Mutating a nanobody against a Pseudomonas type II and III secretion system protein

The starting design is a nanobody directed at a Pseudomonas type II and III secretion system protein, or possibly one domain of it. All structures and outcomes here come from computed interfaces, with no affinity measured.

Target: MRWKIALLLLASASAASVQAADLKFSSAVDFTKMEVLLKDDQGANPDLVHLSVALAPAATERARAISLEALGQPLNLSINGQHISTGTVRSELGGELRITMSRSVAKRLLPTLID

Starting nanobody, numbered sequentially along the chain: QVQLQESGGGLVAAGGSLRLSCAASGNIASILTTGWYRQAPGKERELVASIFSDGSTNYADSVKGRFTISRDNAKNTVYLAMASLKPEDTAVYYCAALLSTVDGRGGFTPSDDLYWGQGTQVTVSS

Co-folded model of the target and the binder:
């Protein structure tokens, strides 16, 4: 004699709350223009590097949609398979981005941009 | 928003050691850098050491070789290990964080303002 009905109520929301959203780019496909600011003597931190990109139309739509769904939440950025930064989304992204990273991240990323 | 709680300050003899802690809570996933700043009486607040989210570090010349910044990701805590302390290291030490934000105007860029802890006093007696 035993009665054991464990109703597995799966809180489907638990999967969504575990991870930040991801935005991933391939520079060869997604970037139509790239500029790098390697040094800024007037900047607050000399170890920061700034990458400015223009996005292809399909990448722009993808960036807008993902960032819009992540409003108020962390968004992880990866380029060419490398994690670049995580930031809290204040508004949806457009087709032109400035991407600030540490010099260490830049040393790993920049060679891949010209391959 | 991020909240920072410093601890570990106190009185120590010259030549001694001290370890400061900065525990972070809130929006910690978006922290780009965490830094220790200090302000002695009558002087401007100055950066002492910083650590980026990727683990890279930076030090003021006045503390290189004596101070070490580190991070425990499991505890979301940044440490400043201070060795070979001198009377001129006497100051209020502040922890501060720079966050990364995402918006349509800027992309992935630093926040405009630092988030500050309340400070902890370090006094080095001669």
């Amino acid at each position: 004699m035993r009665w054991k009905i464990a109703l597995l109520l799966l809180a489907s929301a638990s999967a969504a709350s575990v991870q930040a959203a991801d935005l991933k780019f391939s520079s060869a496909v997604d970037f139509t223009k790239m500029e790098v600011l390697l040094k800024d003597d007037q900047g607050a931190n000399p170890d920061l590097v700034h990458l400015s990109v223009a996005l292809a139309p399909a990448a722009t739509e993808r960036a807008r949609a993902i960032s819009l769904e992540a409003l108020g939440q962390p968004l992880n950025l990866s380029i060419n398979g490398q994690h670049i930064s995580t930031g809290t989304v204040r508004s949806e992204l457009g087709g032109e981005l400035r991407i600030t990273m540490s010099r260490s991240v830049a040393k790993r990323l920049l060679p891949t941009l010209i391959d | 928003q991020v909240q920072l709680q410093e601890s570990g300050g106190g009185l120590v003899a010259a030549g001694g050691s001290l370890r400061l802690s900065c525990a972070a809570s809130g929006n910690i996933a978006s922290i780009l850098t965490t830094g220790w700043y200090r302000q002695a009486p009558g002087k401007e607040r100055e950066l002492v050491a910083s650590i980026f989210s990727d683990g890279s570090t930076n030090y003021a010349d006045s503390v290189k070789g004596r101070f070490t910044i580190s991070r425990d990701n499991a505890k979301n805590t940044v440490y400043l290990a201070m060795a070979s302390l001198k009377p001129e290291d006497t100051a209020v030490y502040y922890c501060a964080a720079l966050l990364s934000t995402v918006d349509g105007r800027g992309g992935f860029t630093p926040s405009d303002d630092l988030y500050w802890g309340q400070g902890t006093q370090v006094t080095v007696s001669s």

CDR3 runs along two stretches of the target, hydrogen bonding backbone to backbone with T88, R90 and E92 on one and R98 and T100 on the other. The nanobody's V102 rests against target G87, T88, V89 and L93, and its F108 against L23, L75, L77 and I99. In CDR1, N27 and S30 hydrogen bond to target T88. In CDR2, F52 lies on target D47, L48 and S102, while D54 hydrogen bonds to S102. Each mutant is compared with the parent sequence, the best design so far.

F52D, in CDR2, has a neutral predicted effect. The ring's contacts with target D47, L48 and S102 disappear, and aspartate finds no steady partner, while the nanobody's F108 picks up target S85. The ring appears dispensable, and the parent sequence stays.

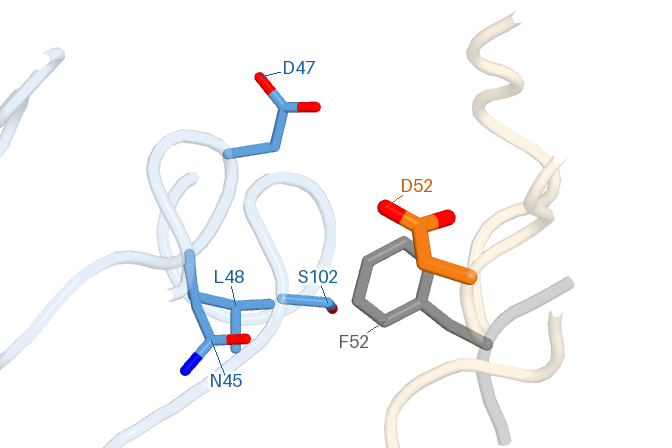
F52D beside target D47, L48 and S102, with the old side chain gray, the new one orange and target residues blue. Only one of the repeated predictions is pictured each time, with dashes for its possible hydrogen bonds; a bond that most other predictions lack is treated as absent in the text.

With F52I and the CDR3 mutation G106R, computed binding holds level. Isoleucine keeps only the contact with target D47. R106 preserves glycine's backbone hydrogen bond to target R98, so a long side chain seems to fit there. Neither mutation is kept.

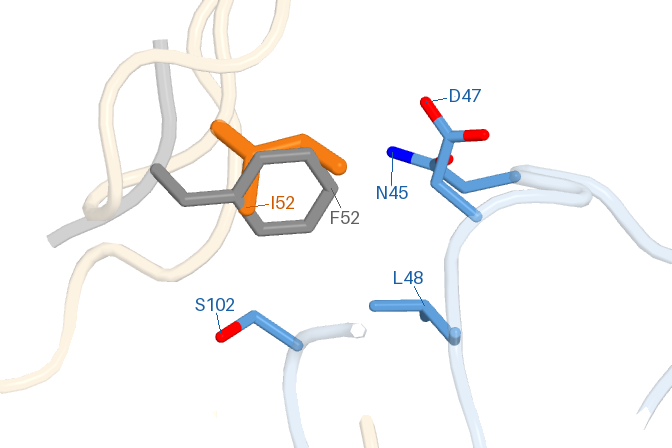
F52I with target N45, D47, L48 and S102.

L32G in CDR1, with G106N and G107P in CDR3, has a strongly negative predicted effect. No reliable pose emerges. L32 only grazes target L48 in the parent sequence, and G107 lies lightly against target L93, L97 and R98. Proline restricts the backbone and could distort the neighbouring pairing with R98, though it is not tested alone.

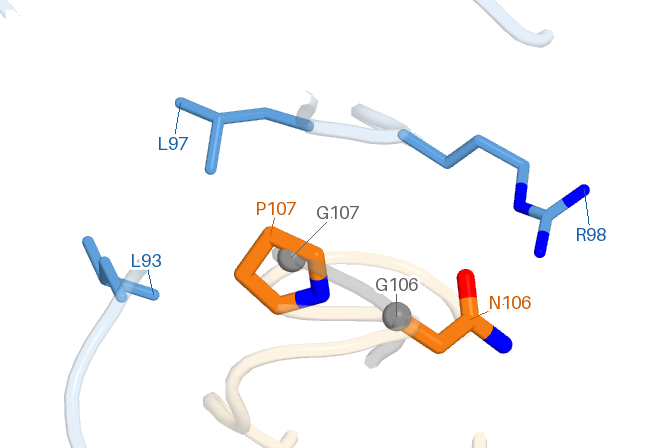
G107P and G106N near target L93, L97 and R98.

D103N, in CDR3, leaves the modelled interface about the same. Both side chains merely brush the target's R90 to L93 loop, so the charge seems to matter little. D103 stays.

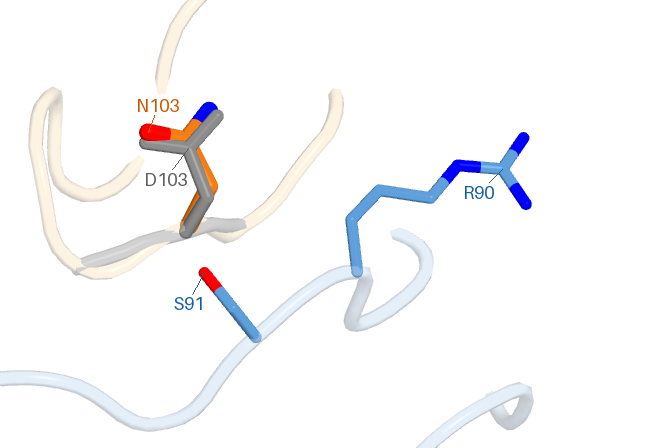
D103N next to target R90 and S91.

For the CDR3 mutant T101I, G107E, F108W, computed binding goes down sharply. The complex cannot be placed with confidence. The original T101 rests on target R90, and F108 sits among the target's aliphatic side chains. Tryptophan may be too large there, or glutamate may crowd the site of G107, but these possibilities are not separated.

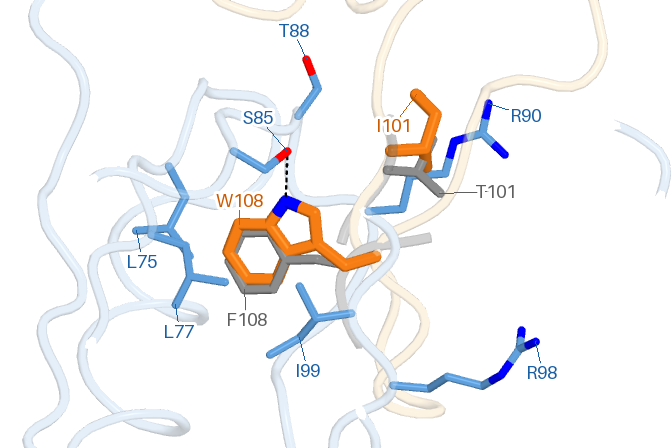
F108W and T101I with target L75, L77, R90 and I99.

With S30T, in CDR1, the modelled interface improves. Threonine keeps the contact with target G87 and adds T86, while the hydrogen bonds from nanobody positions 27 and 30 to target T88 vanish. The extra methyl group may pack well enough to compensate, although the contacts alone do not settle this. This mutant becomes the parent sequence.

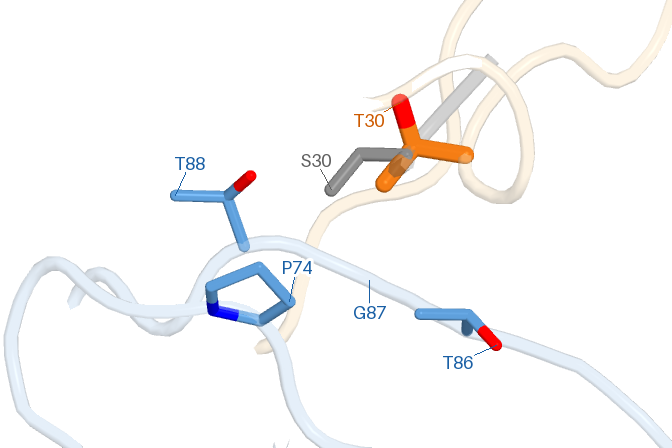
S30T beside target P74, T86, G87 and T88.

T30L, G106F and F108L together make the modelled interface deteriorate badly. L30 extends its contacts to target T88, and F106 keeps the backbone bond to target R98. L108 retains its backbone pairing but touches target L77 and S85, giving up L23, L75 and I99. The nanobody's G104 also loses its bond to target E92. Poorer filling of the hydrophobic patch is a plausible cause.

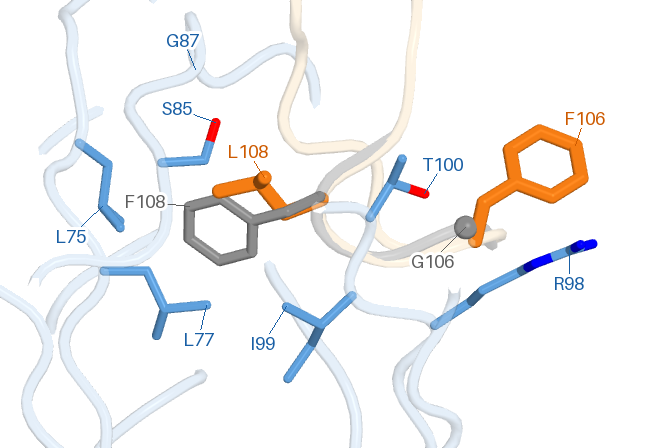
F108L and G106F with target L75, L77, S85, R98 and I99.

The predicted effect of F52R with F108D is strongly negative. No dependable pose is found. F52 touches only target D47 in the parent sequence and has tolerated earlier replacements. Suspicion therefore falls on D108, which would put a charge among the target's leucines and I99.

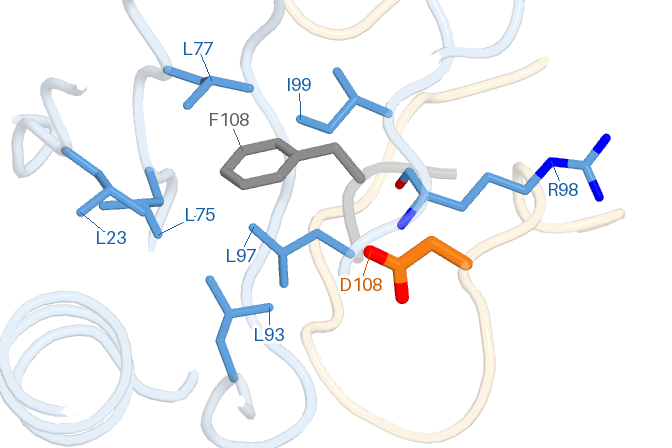
F108D laid onto the earlier design's pose, with target L23, L75, L77 and I99.

Computed binding goes far down with F108T and P110Y, both in CDR3. Y110 rests on target T100, as proline does. T108 only skims target R98, losing both the hydrophobic contacts and the backbone pairing, and the nanobody's T109 leaves R98. New contacts from V102 to target L75 and from D103 to target S91 apparently cannot make up for this.

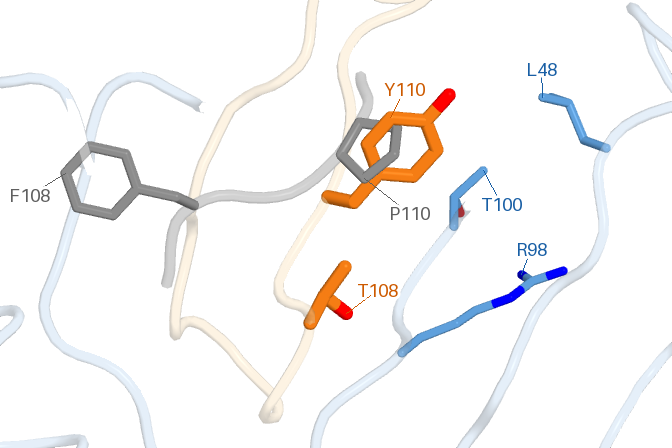
F108T and P110Y near target L48, R98 and T100, with the old binder laid onto the new pose.

The CDR3 mutations S100Y, V102F and F108M have a large negative predicted effect. Y100 trades serine's hydrogen bond to target S85 for packing and bonds to the backbone of target T100 and M101. F102 reaches target L75 and L77, which the F108 ring covers in the parent sequence. M108 keeps target L77 and I99 but loses L23 and L75, and the nanobody's G106 unpairs from target R98. The many new contacts may reflect a loop that fits less well.

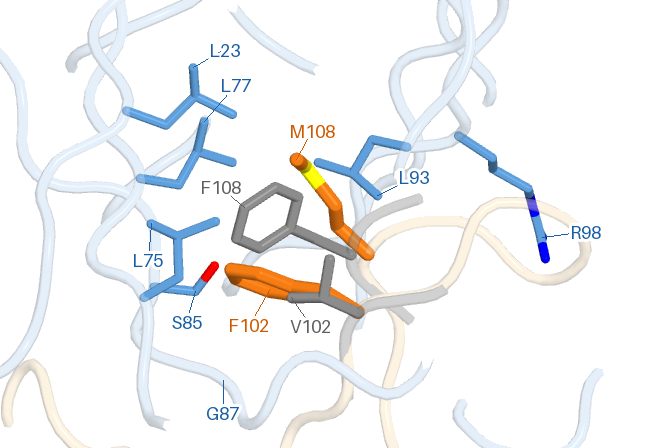
V102F and F108M among target L23, L75, L77, G87 and L93.

With F52M, plus L98S and D103Q in CDR3, the modelled interface deteriorates. M52 contacts target L48 and S102 instead of D47, Q103 settles on target R90, and S98 loses leucine's faint touch on target N45. These small shifts do not explain the decline. The parent sequence still carries only S30T.

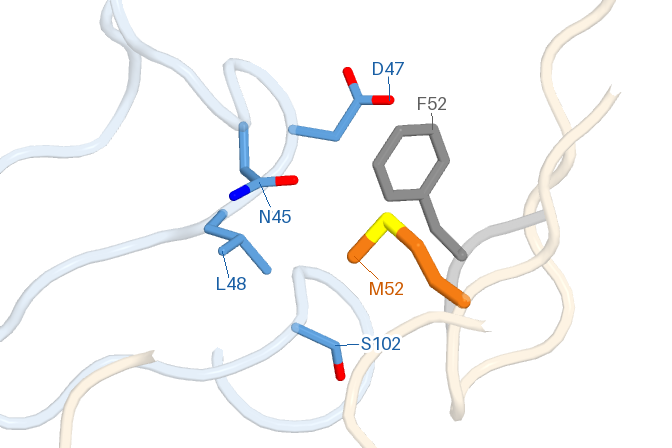
F52M with target N45, D47, L48 and S102.

G106D with G107F sends computed binding steeply down. No convincing pose remains where these glycines ran beside target L93, L97 and R98. Proline, glutamate and phenylalanine at nanobody position 107 all coincide with this result, which suggests a need for glycine's small size or flexibility, though each comes with other mutations.

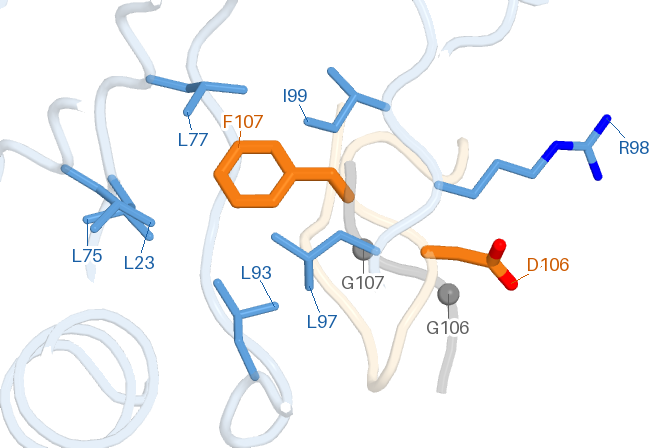
G107F and G106D near target L93, L97 and R98.

For L32F in CDR1 and D113K in CDR3, the predicted effect is positive. Where leucine scarcely reaches target L48, the larger ring lies against both L48 and M101, suitably nonpolar partners. Position 113 has no steady contact before or after. The nanobody's N27 regains its bond to target T88, while G106 loses its bond to target R98. F32 is the likelier contributor, but an effect of the charge reversal cannot be excluded. Both mutations join the parent sequence.

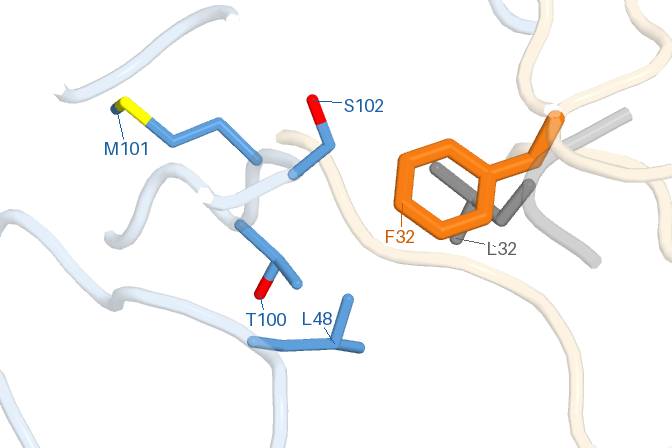
L32F against target L48, T100, M101 and S102.

Computed binding goes up with T30S and T33I in CDR1 and S100T in CDR3. The nanobody's new T100 keeps its backbone bond to target T88 and adds packing on T86 and G87. S30 gives up contact with target P74 and T86 but recovers its hydrogen bonds to T88. I33, like the threonine it replaces, has no steady partner. Elsewhere, F32 gains target T100 and G106 pairs with target R98 again. Threonine at 100 may take over the packing on target T86, freeing position 30 for hydrogen bonding, but no mutant isolates this. All three are carried forward.

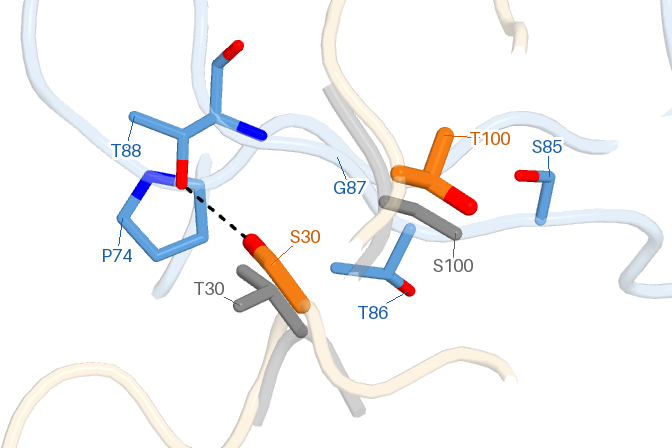
T30S and S100T along target P74, S85, T86, G87 and T88.

A29Y in CDR1, with D54S in CDR2, has a negative predicted effect. Alanine sits against target P74, whereas tyrosine only brushes T86, perhaps because it is too bulky for that spot. S54 keeps the hydrogen bond to target S102 and adds one to S104, but loses contact with V105. The nanobody's S56 also bonds to target S104, while G106 unpairs from target R98. Neither mutation is kept.

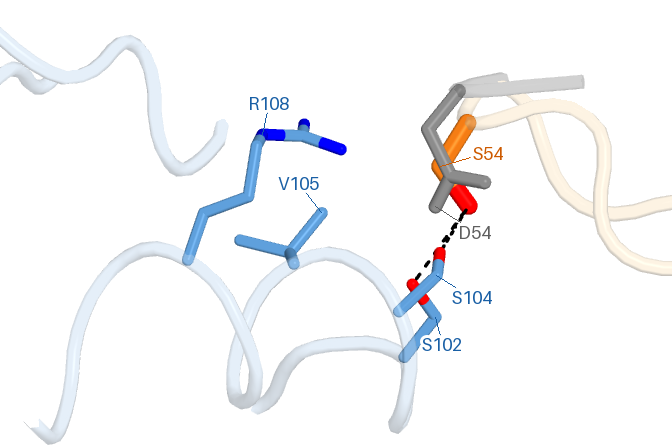
D54S near target S102, S104, V105 and R108.

The best design overall carries L32F, T33I, S100T and D113K, with serine restored at position 30. Its modelled interface is confident and greatly improved over the start.

Final nanobody: QVQLQESGGGLVAAGGSLRLSCAASGNIASIFITGWYRQAPGKERELVASIFSDGSTNYADSVKGRFTISRDNAKNTVYLAMASLKPEDTAVYYCAALLTTVDGRGGFTPSDKLYWGQGTQVTVSS

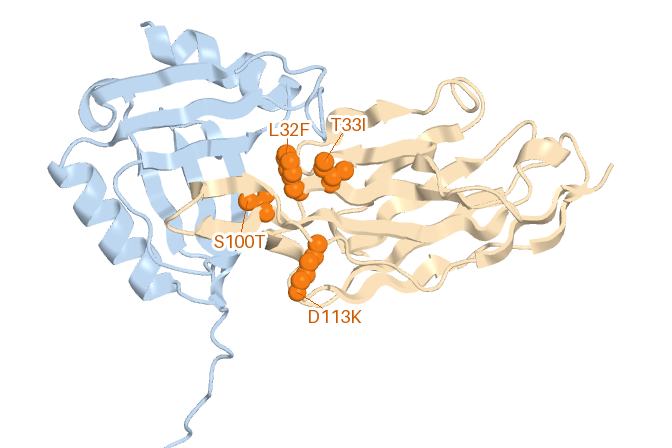
The final complex, with the target pale blue, the nanobody pale orange and side chains that differ from the start as orange spheres.

For this target, the predictions favor a CDR3 that pairs its backbone with both target stretches, T88 to E92 and R98 to T100. They favor phenylalanine at nanobody position 108 to cover target L23, L75, L77 and I99, with glycine at 107 and compact valine at 102. Around that core, they favor an aromatic ring at 32 against target L48 and M101, small hydroxyl-bearing residues at 30 and 100 beside target T86 to T88, and the original A29 and D54. Nanobody positions 52, 103 and 106 appear more tolerant. The changes to avoid are replacing G107 or F108 and adding bulk at 29, 100 or 102 on the scale of an aromatic ring, though the evidence for each comes from combined mutations.